# Nanobody substitutions against a DUF362 domain-containing protein

The target is a DUF362 domain-containing protein from metagenomes, possibly a single domain of it: MTCTFIFKCRKCNEEHEGPIGGEDSAMYGLMSAVFNLPYPDKFIGMPPKMHDIHSCENGKFVGVSDLIGYRIDK

Starting nanobody (residues numbered sequentially along the chain): EVQLLESGGGLVQAGDSLRLSCAASGRTEILALAGWFRQAPGKEREFVAAINLPLGITYYADSVKGRFTISRDNAKNTVYLQMNSLKPEDTAIYYCAASNTFLFDRPRSQSGYEYWGQGTQVTVSS

A model of the two together, with the target as the first chain:
Amino acid sequence: MTCTFIFKCRKCNEEHEGPIGGEDSAMYGLMSAVFNLPYPDKFIGMPPKMHDIHSCENGKFVGVSDLIGYRIDK
Amino acid sequence: EVQLLESGGGLVQAGDSLRLSCAASGRTEILALAGWFRQAPGKEREFVAAINLPLGITYYADSVKGRFTISRDNAKNTVYLQMNSLKPEDTAIYYCAASNTFLFDRPRSQSGYEYWGQGTQVTVSS
Repeated sequence: MTCTFIFKCRKCNEEHEGPIGGEDSAMYGLMSAVFNLPYPDKFIGMPPKMHDIHSCENGKFVGVSDLIGYRIDK
Repeated sequence: EVQLLESGGGLVQAGDSLRLSCAASGRTEILALAGWFRQAPGKEREFVAAINLPLGITYYADSVKGRFTISRDNAKNTVYLQMNSLKPEDTAIYYCAASNTFLFDRPRSQSGYEYWGQGTQVTVSS
């Protein structure tokens, strides 16, 4: 089971997929960081990525995006 | 794909309790969010409660806070709505809804749910 993280650009308000598709353990690690839950000590995952970069208006501007959710793929 | 079936509705008196169930079947492993909506005669469908299925984070409409509790049993692919201290104003058709997507800021919007049950009637007499 994998998931796709979803971001929203602060500058242009477009929603976009981030560069990370996560496994279940990566999803739990990120959600623990987002919701201030105890981080599972058995998960070996990447640090949470709370922000991403968005190329706005056909590349005219660069915006910072916030993590807003995820979709479970498969 | 995913099918949802509500049960547990009925006719009760004001002050009574009732528990609704929503059984999911099909590709239930893709579900991230489940919720309950309701529609009284002549009114628009309104949000009641939602739960993030992996972590159990819950959301409630103000009108039901403290009276209703949403919960899930992931092993049974079932979501519950425990409704306590029922009022005549709670009379409605209750719909179970679900999504493969959880957007943290929008669990209350019906547009965020792809799968819907057929509904179960709850009638609360005074």

Every structure and binding outcome here is a computational prediction, not a measurement.

## 1. Phe102Ile + Leu103Phe

Is Phe102Ile + Leu103Phe predicted to be a gain-of-affinity change?

Result: No, predicted affinity falls. In the binder's CDR3 loop, Ile102 keeps the backbone hydrogen bond with target Tyr70 but loses the old ring's contact with target Phe35. Phe103 meets target Ile6 and Ile68, as leucine does. Losing the ring at 102 is the likelier cost. The starting design remains the template, the running best on which each candidate is built.

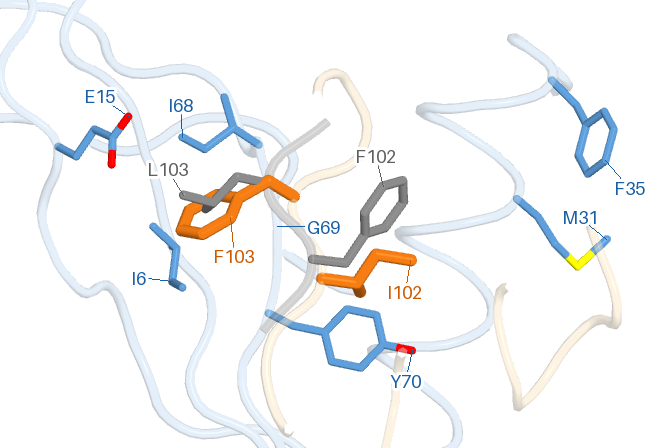
Phe102Ile + Leu103Phe near target Ile6, Phe35 and Tyr70, with old side chains gray, new ones orange and target residues blue. These views use one predicted model apiece and draw its polar contacts as dashes; only those that persist from model to model count as bonds in the text.

## 2. Glu29Met + Phe104Ser

How would Glu29Met + Phe104Ser change the interaction with the target?

Result: It is predicted to weaken it greatly, and no reliable binding arrangement emerges. In the template, Glu29 touches target Met1, while Phe104 lies between the target's helical Val34 and its strand from Leu67 to Tyr70. Small, polar serine would probably leave that hydrophobic space unfilled.

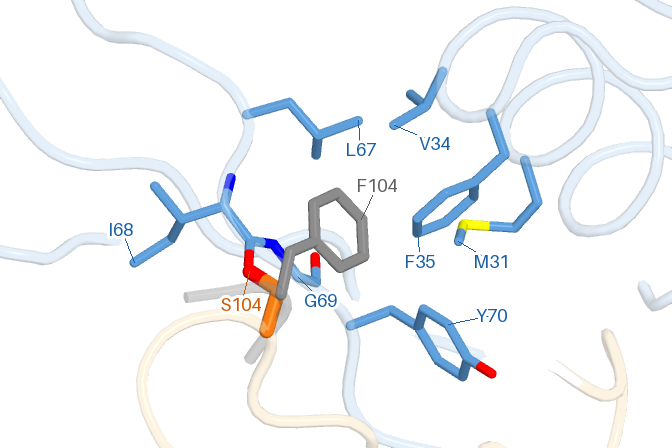
Phe104Ser laid onto the template's pose, near target Val34, Leu67 and Ile68.

## 3. Ala32Leu + Phe104Arg

Is Ala32Leu + Phe104Arg bad news for binding?

Result: No, the news is neutral: predicted binding is about the same, and the template stays. Binder Leu32 retains alanine's contacts with target Tyr70 and Ile72. Arg104 covers less of the strand than phenylalanine, but still meets target Val34 and Ile68 and adds a hydrogen bond to the backbone of target Ala33. Its long hydrocarbon stem may partly stand in for the ring.

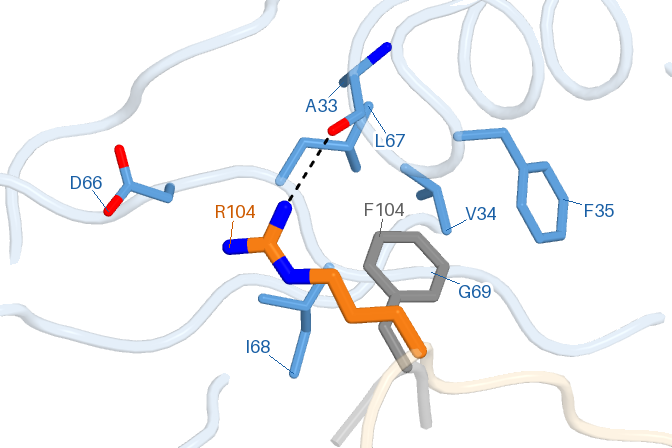
Phe104Arg beside target Ala33, Val34 and Ile68.

## 4. Glu29Gln + Tyr59Arg

Does Glu29Gln + Tyr59Arg bring a predicted gain in affinity?

Result: No, it reduces predicted affinity. Binder Glu29 rests against target Met1, whereas Gln29 only grazes target Met1 and Ile72. Binder position 59 hardly reaches target Phe35 with either side chain. These small differences do not clearly explain the decline.

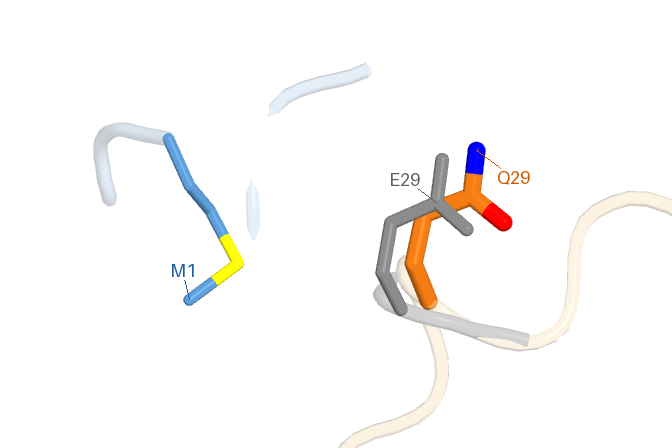
Glu29Gln beside target Met1.

## 5. Ala32Leu + Ile57Thr

How would Ala32Leu + Ile57Thr affect the interaction?

Result: It would weaken it, according to the prediction. Binder Leu32 again meets target Tyr70 and Ile72. In CDR2, the smaller, more polar Thr57 gives up isoleucine's contact with target Phe35. Since Ala32Leu also appears in the neutral third candidate, suspicion falls on Thr57, although neither substitution is tested alone.

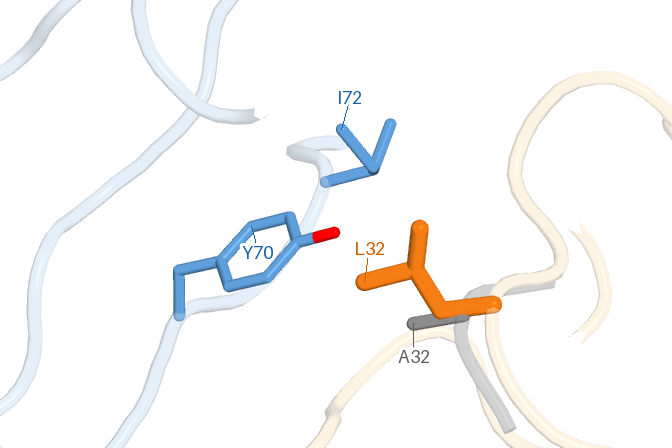
Ala32Leu beside target Tyr70 and Ile72.

## 6. Ile57Ala + Arg106Asp

Does Ile57Ala + Arg106Asp spell trouble for binding?

Result: Yes, predicted binding suffers. Binder Ile57 loses its contact with target Phe35, and Arg106 its salt bridge to target Glu15. Neither replacement touches the target consistently. Alanine is probably too short, and negatively charged aspartate cannot form a salt bridge with glutamate.

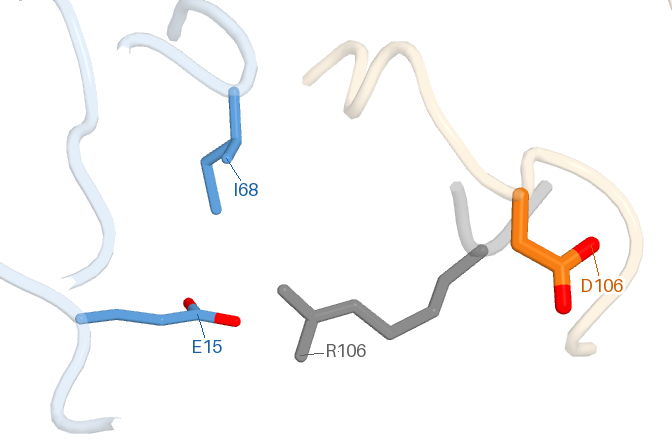
Arg106Asp with target Glu15 and Ile68.

## 7. Leu31Ala + Thr101Ser

Is Leu31Ala + Thr101Ser expected to be a gain-of-affinity change?

Result: No, computed affinity drops. Both binder positions start with only glancing contacts, and the smaller residues settle in, Ala31 against target Ile72 and Ser101 against target Arg71. However, binder Ala32, Asn100 and Leu103 lose their respective contacts with target Tyr70, Arg71 and Ile68. Those losses may outweigh the local gains.

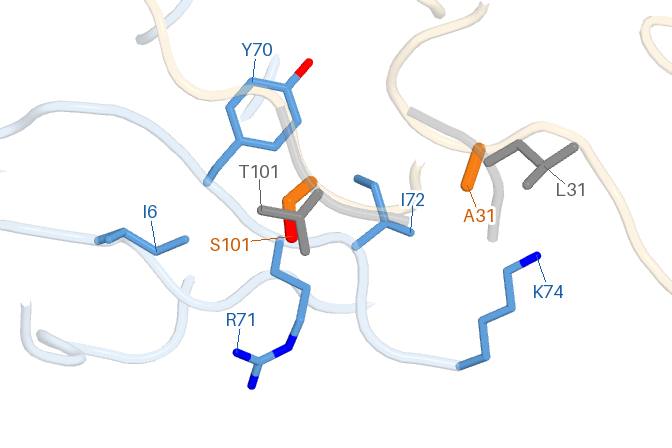
Leu31Ala + Thr101Ser near target Tyr70, Arg71 and Ile72.

## 8. Asn52Lys + Leu103Ile

What would Asn52Lys + Leu103Ile do to the interaction?

Result: It is expected to weaken it. Binder Lys52 keeps asparagine's hydrogen bond to target Tyr70 and also leans against that residue, while Ile103 preserves the contacts with target Ile6 and Ile68. Binder Arg106 now sits near target Lys8, so repulsion between positive charges may contribute. Otherwise the contacts offer little explanation.

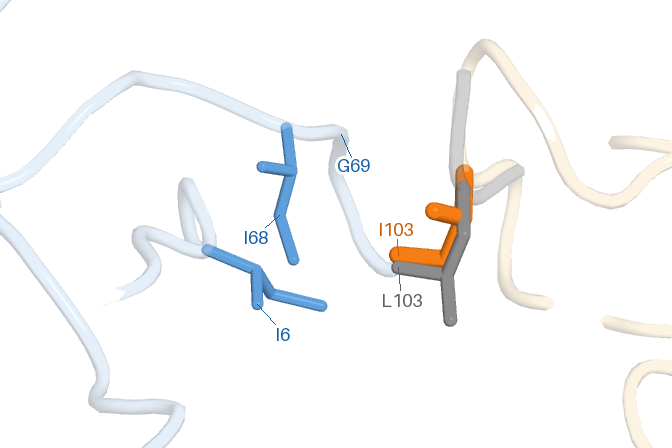
Leu103Ile beside target Ile6, Ile68 and Gly69.

## 9. Tyr59Phe + Phe102Asn

Is Tyr59Phe + Phe102Asn bad news for binding?

Result: Yes, predicted binding suffers severely, and the nanobody cannot be placed with confidence. The template's Tyr59 only brushes target Phe35, but its Phe102 sits against both target Phe35 and Tyr70. Putting a small polar amide between those aromatic rings is probably the more damaging substitution.

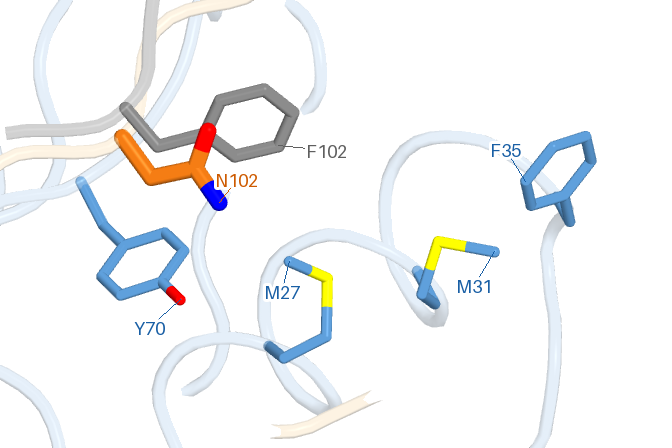
Phe102Asn among target Met27, Met31, Phe35 and Tyr70.

## 10. Ile30Glu + Asn100Tyr

Does Ile30Glu + Asn100Tyr raise predicted affinity?

Result: No, predicted affinity declines. Binder Glu30 contacts target Ile72 and Lys74, where isoleucine only skims Ile72. Tyr100 keeps the backbone hydrogen bond with target Ile72 but loses asparagine's contact with target Arg71, and binder Glu29 leaves target Met1. The bulky tyrosine may fit poorly along this strand.

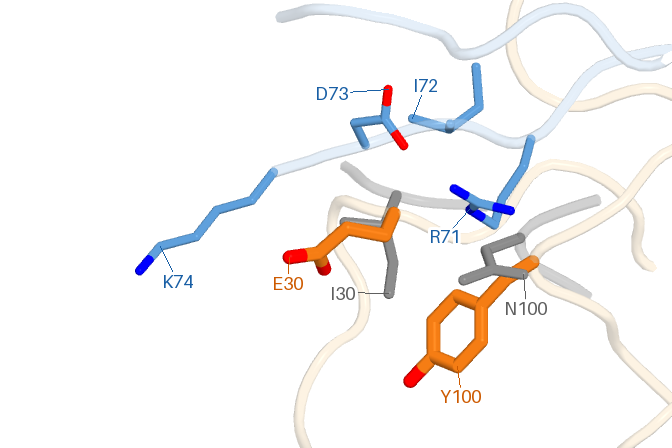
Ile30Glu + Asn100Tyr near target Arg71, Ile72 and Lys74.

## 11. Thr101Asp + Leu103Phe

How would Thr101Asp + Leu103Phe change the interaction with the target?

Result: It is predicted to strengthen it, and this candidate becomes the template. Where threonine makes only faint contact, binder Asp101 lies against target Arg71 and hydrogen-bonds to the backbone of target Ile72. Its negative charge plausibly suits the neighboring arginine. Phe103 retains target Ile6 and Ile68, and its broader ring also reaches Gly69 and Tyr70. Either substitution, or both, could supply the gain.

The nanobody also shifts. Its Ile30 gains target Glu23 and Ile72, its Ala32 leaves target Tyr70 and Ile72, and its Phe102 now sits among target Met27, Leu30 and Tyr70.

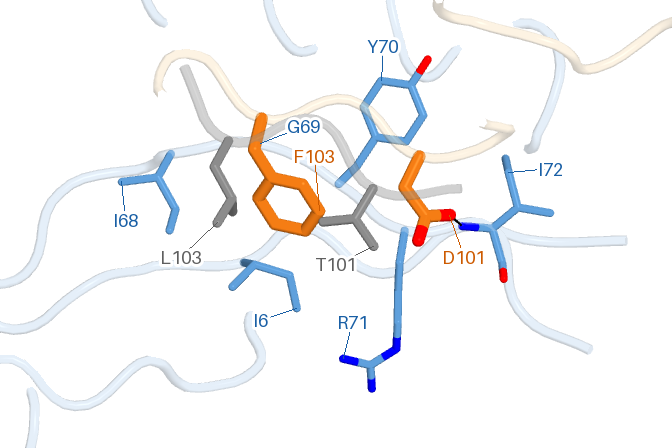
Thr101Asp + Leu103Phe with target Ile6 and Ile68 through Ile72.

## 12. Asp101Ala + Phe102Trp

Does Asp101Ala + Phe102Trp hurt binding?

Result: Yes, predicted binding falls sharply. Binder Ala101 still touches target Arg71 but lacks aspartate's charge and its hydrogen bond to target Ile72. Trp102 keeps phenylalanine's partners, target Met27, Leu30 and Tyr70, while binder Leu55 loses target Met31. The missing hydrogen bond may matter, and the larger ring may displace its neighbors.

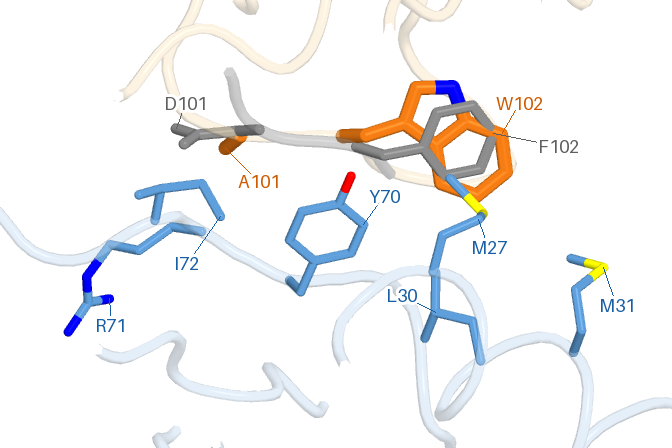
Asp101Ala + Phe102Trp near target Met27, Leu30, Tyr70 and Arg71.

## 13. Pro54Ile + Ile57Phe

Is Pro54Ile + Ile57Phe predicted to be a gain-of-affinity change?

Result: Yes, predicted affinity improves, and both substitutions enter the template. Binder Ile54 keeps proline's contact with target Met27 and adds Tyr28 on the same helix. Ile57 has no consistent partner in the shifted pose, whereas Phe57 just reaches target Met31. Fuller coverage of this hydrophobic helix face is a reasonable explanation.

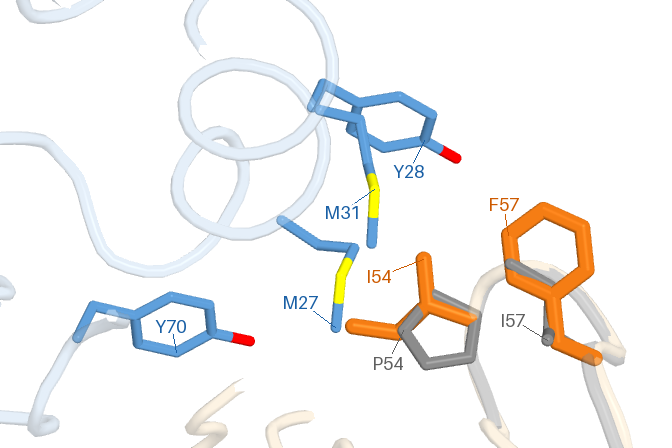
Pro54Ile + Ile57Phe near target Met27, Tyr28 and Met31.

## 14. Arg27Leu + Phe102Tyr

How would Arg27Leu + Phe102Tyr affect the interaction?

Result: It is expected to weaken it drastically, leaving no trustworthy model of the complex. The template's Arg27 touches target Met1 and forms a salt bridge with target Glu23, a bond leucine cannot make. Tyr102 would bring a hydroxyl into the largely nonpolar space among target Met27, Leu30 and Tyr70. Either could be costly.

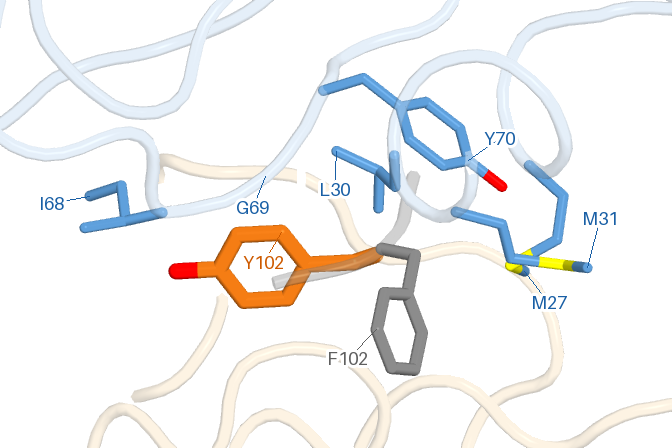
Phe102Tyr among target Met27, Leu30, Met31 and Tyr70.

## 15. Ile54Leu + Arg106Met

Is Ile54Leu + Arg106Met bad news for binding?

Result: Yes, predicted binding is far poorer, and the nanobody's placement becomes uncertain. In the template, Ile54 covers target Met27 and Tyr28, and Arg106 pairs with target Glu15. Leucine preserves hydrophobic character, whereas methionine removes a charge. The salt bridge is thus the likelier loss, though shape at 54 could also matter.

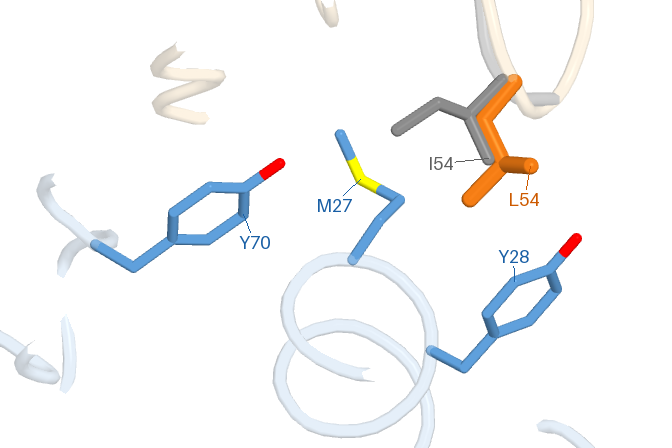
Ile54Leu laid onto the template's pose, near target Met27, Tyr28 and Tyr70.

## 16. Ile54Phe + Leu55Phe

Does Ile54Phe + Leu55Phe bring a predicted gain in affinity?

Result: Yes, computed affinity rises, making this candidate the template. Binder Phe54 holds on to target Met27 and Tyr28. Phe55 keeps leucine's contacts with target Met27, Tyr28 and Met31 and extends to Leu37, while binder Phe57 settles against target Met31. The clustered rings appear to suit the helix's flexible methionines and aromatic tyrosine.

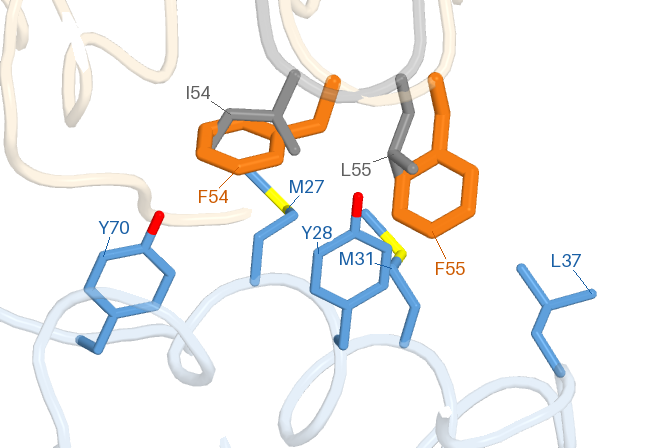
Ile54Phe + Leu55Phe near target Met27, Tyr28, Met31 and Leu37.

## 17. Phe102Trp + Phe104Lys

What would Phe102Trp + Phe104Lys do to the interaction?

Result: It is predicted to weaken it greatly, with no dependable bound structure. The template's Phe102 and Phe104 share target Leu30 and Met31, and Phe104 also meets target Val34, Phe35 and Ile68. Tryptophan may crowd this space, and lysine may bury a charge. Yet the third candidate tolerates Arg104 on the starting template, so charge alone is an incomplete explanation.

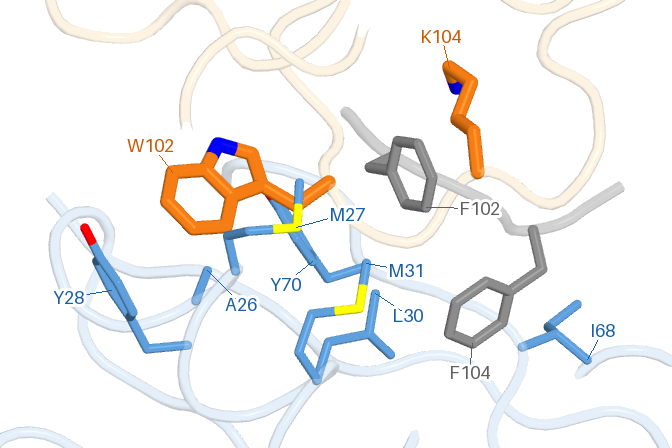
Phe102Trp + Phe104Lys laid onto the template's pose, near target Leu30, Met31, Ile68 and Tyr70.

## 18. Phe55Pro + Phe103Leu

Does Phe55Pro + Phe103Leu spell trouble for binding?

Result: Yes, predicted binding suffers badly, and the model finds no convincing placement. Proline probably cannot match binder Phe55's reach from target Met27 to Leu37, and it constrains the loop's backbone. Restoring Leu103 likely gives up the ring's added contacts with target Gly69 and Tyr70.

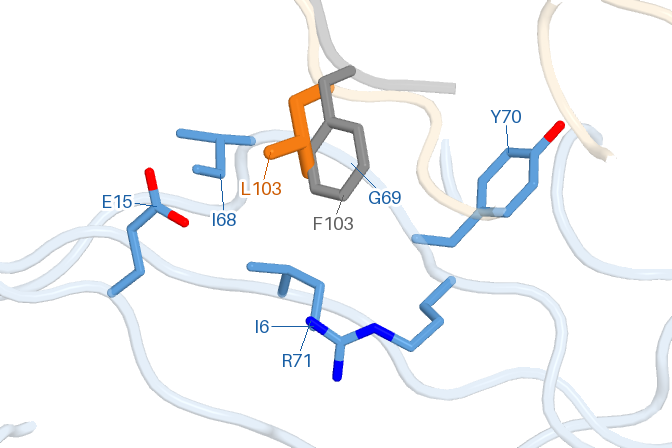
Phe103Leu near target Ile6, Ile68, Gly69 and Tyr70.

## 19. Phe55Leu + Phe104Trp

Is Phe55Leu + Phe104Trp expected to be a gain-of-affinity change?

Result: No, predicted affinity drops steeply. Binder Leu55 retains only target Met31. Trp104 keeps the backbone hydrogen bond with target Ile68 but loses target Met31 and Phe35, and binder Phe54, Phe57 and Phe102 also shed helix contacts. Because Leu55 reaches further in an earlier template, the bulky tryptophan may be nudging the binder off the helix.

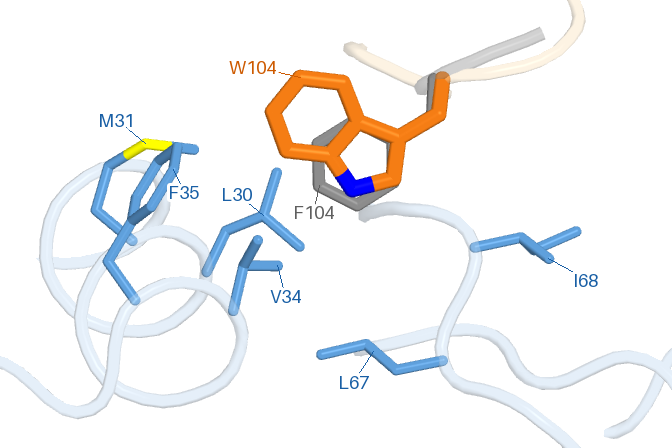
Phe104Trp among target Leu30, Met31, Val34, Phe35 and Ile68.

## The best design and what the target favors

Candidate 16 is the best design overall: EVQLLESGGGLVQAGDSLRLSCAASGRTEILALAGWFRQAPGKEREFVAAINLFFGFTYYADSVKGRFTISRDNAKNTVYLQMNSLKPEDTAIYYCAASNDFFFDRPRSQSGYEYWGQGTQVTVSS

It carries Pro54Phe + Leu55Phe + Ile57Phe + Thr101Asp + Leu103Phe. Its predicted binding is far better than the starting nanobody's, and its interface is modelled with confidence.

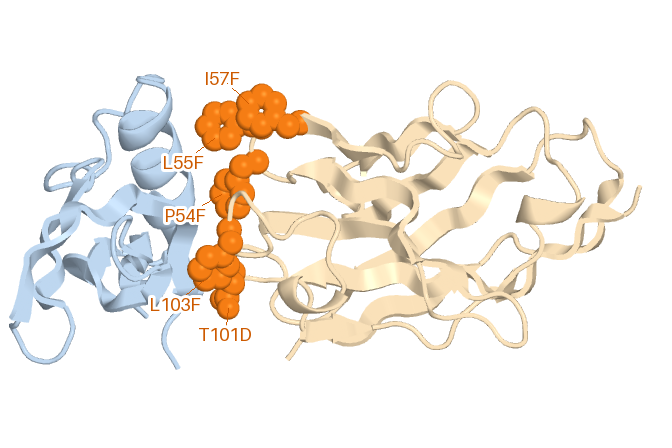
The whole final complex, with the target pale blue, the binder pale orange and side chains that differ from the start as orange spheres.

The predictions favor a CDR3 that bonds along the target's strand while pressing hydrophobic rings against the adjacent helix. Binder Phe102 and Phe104 do both, forming backbone hydrogen bonds with target Tyr70 and Ile68, while Phe103 covers target Ile6 and the strand. In CDR2, the favored residues are large and hydrophobic, with phenylalanines at 54, 55 and 57 together covering target Met27, Tyr28, Met31 and Leu37. Charged residues flank the CDR3 rings: binder Asp101 beside target Arg71 and Ile72, and binder Arg106 paired with target Glu15.

Because substitutions come in pairs, each position's preference is an inference. Still, every candidate that replaces binder Phe102 or Arg106 fares worse in the predictions, and the only replacement tolerated at 104 is arginine, on the starting template. The predictions favor keeping phenylalanine from 102 to 104, and avoiding tryptophan at 102 or 104, a smaller side chain at 55, and loss of the charges at 101 and 106.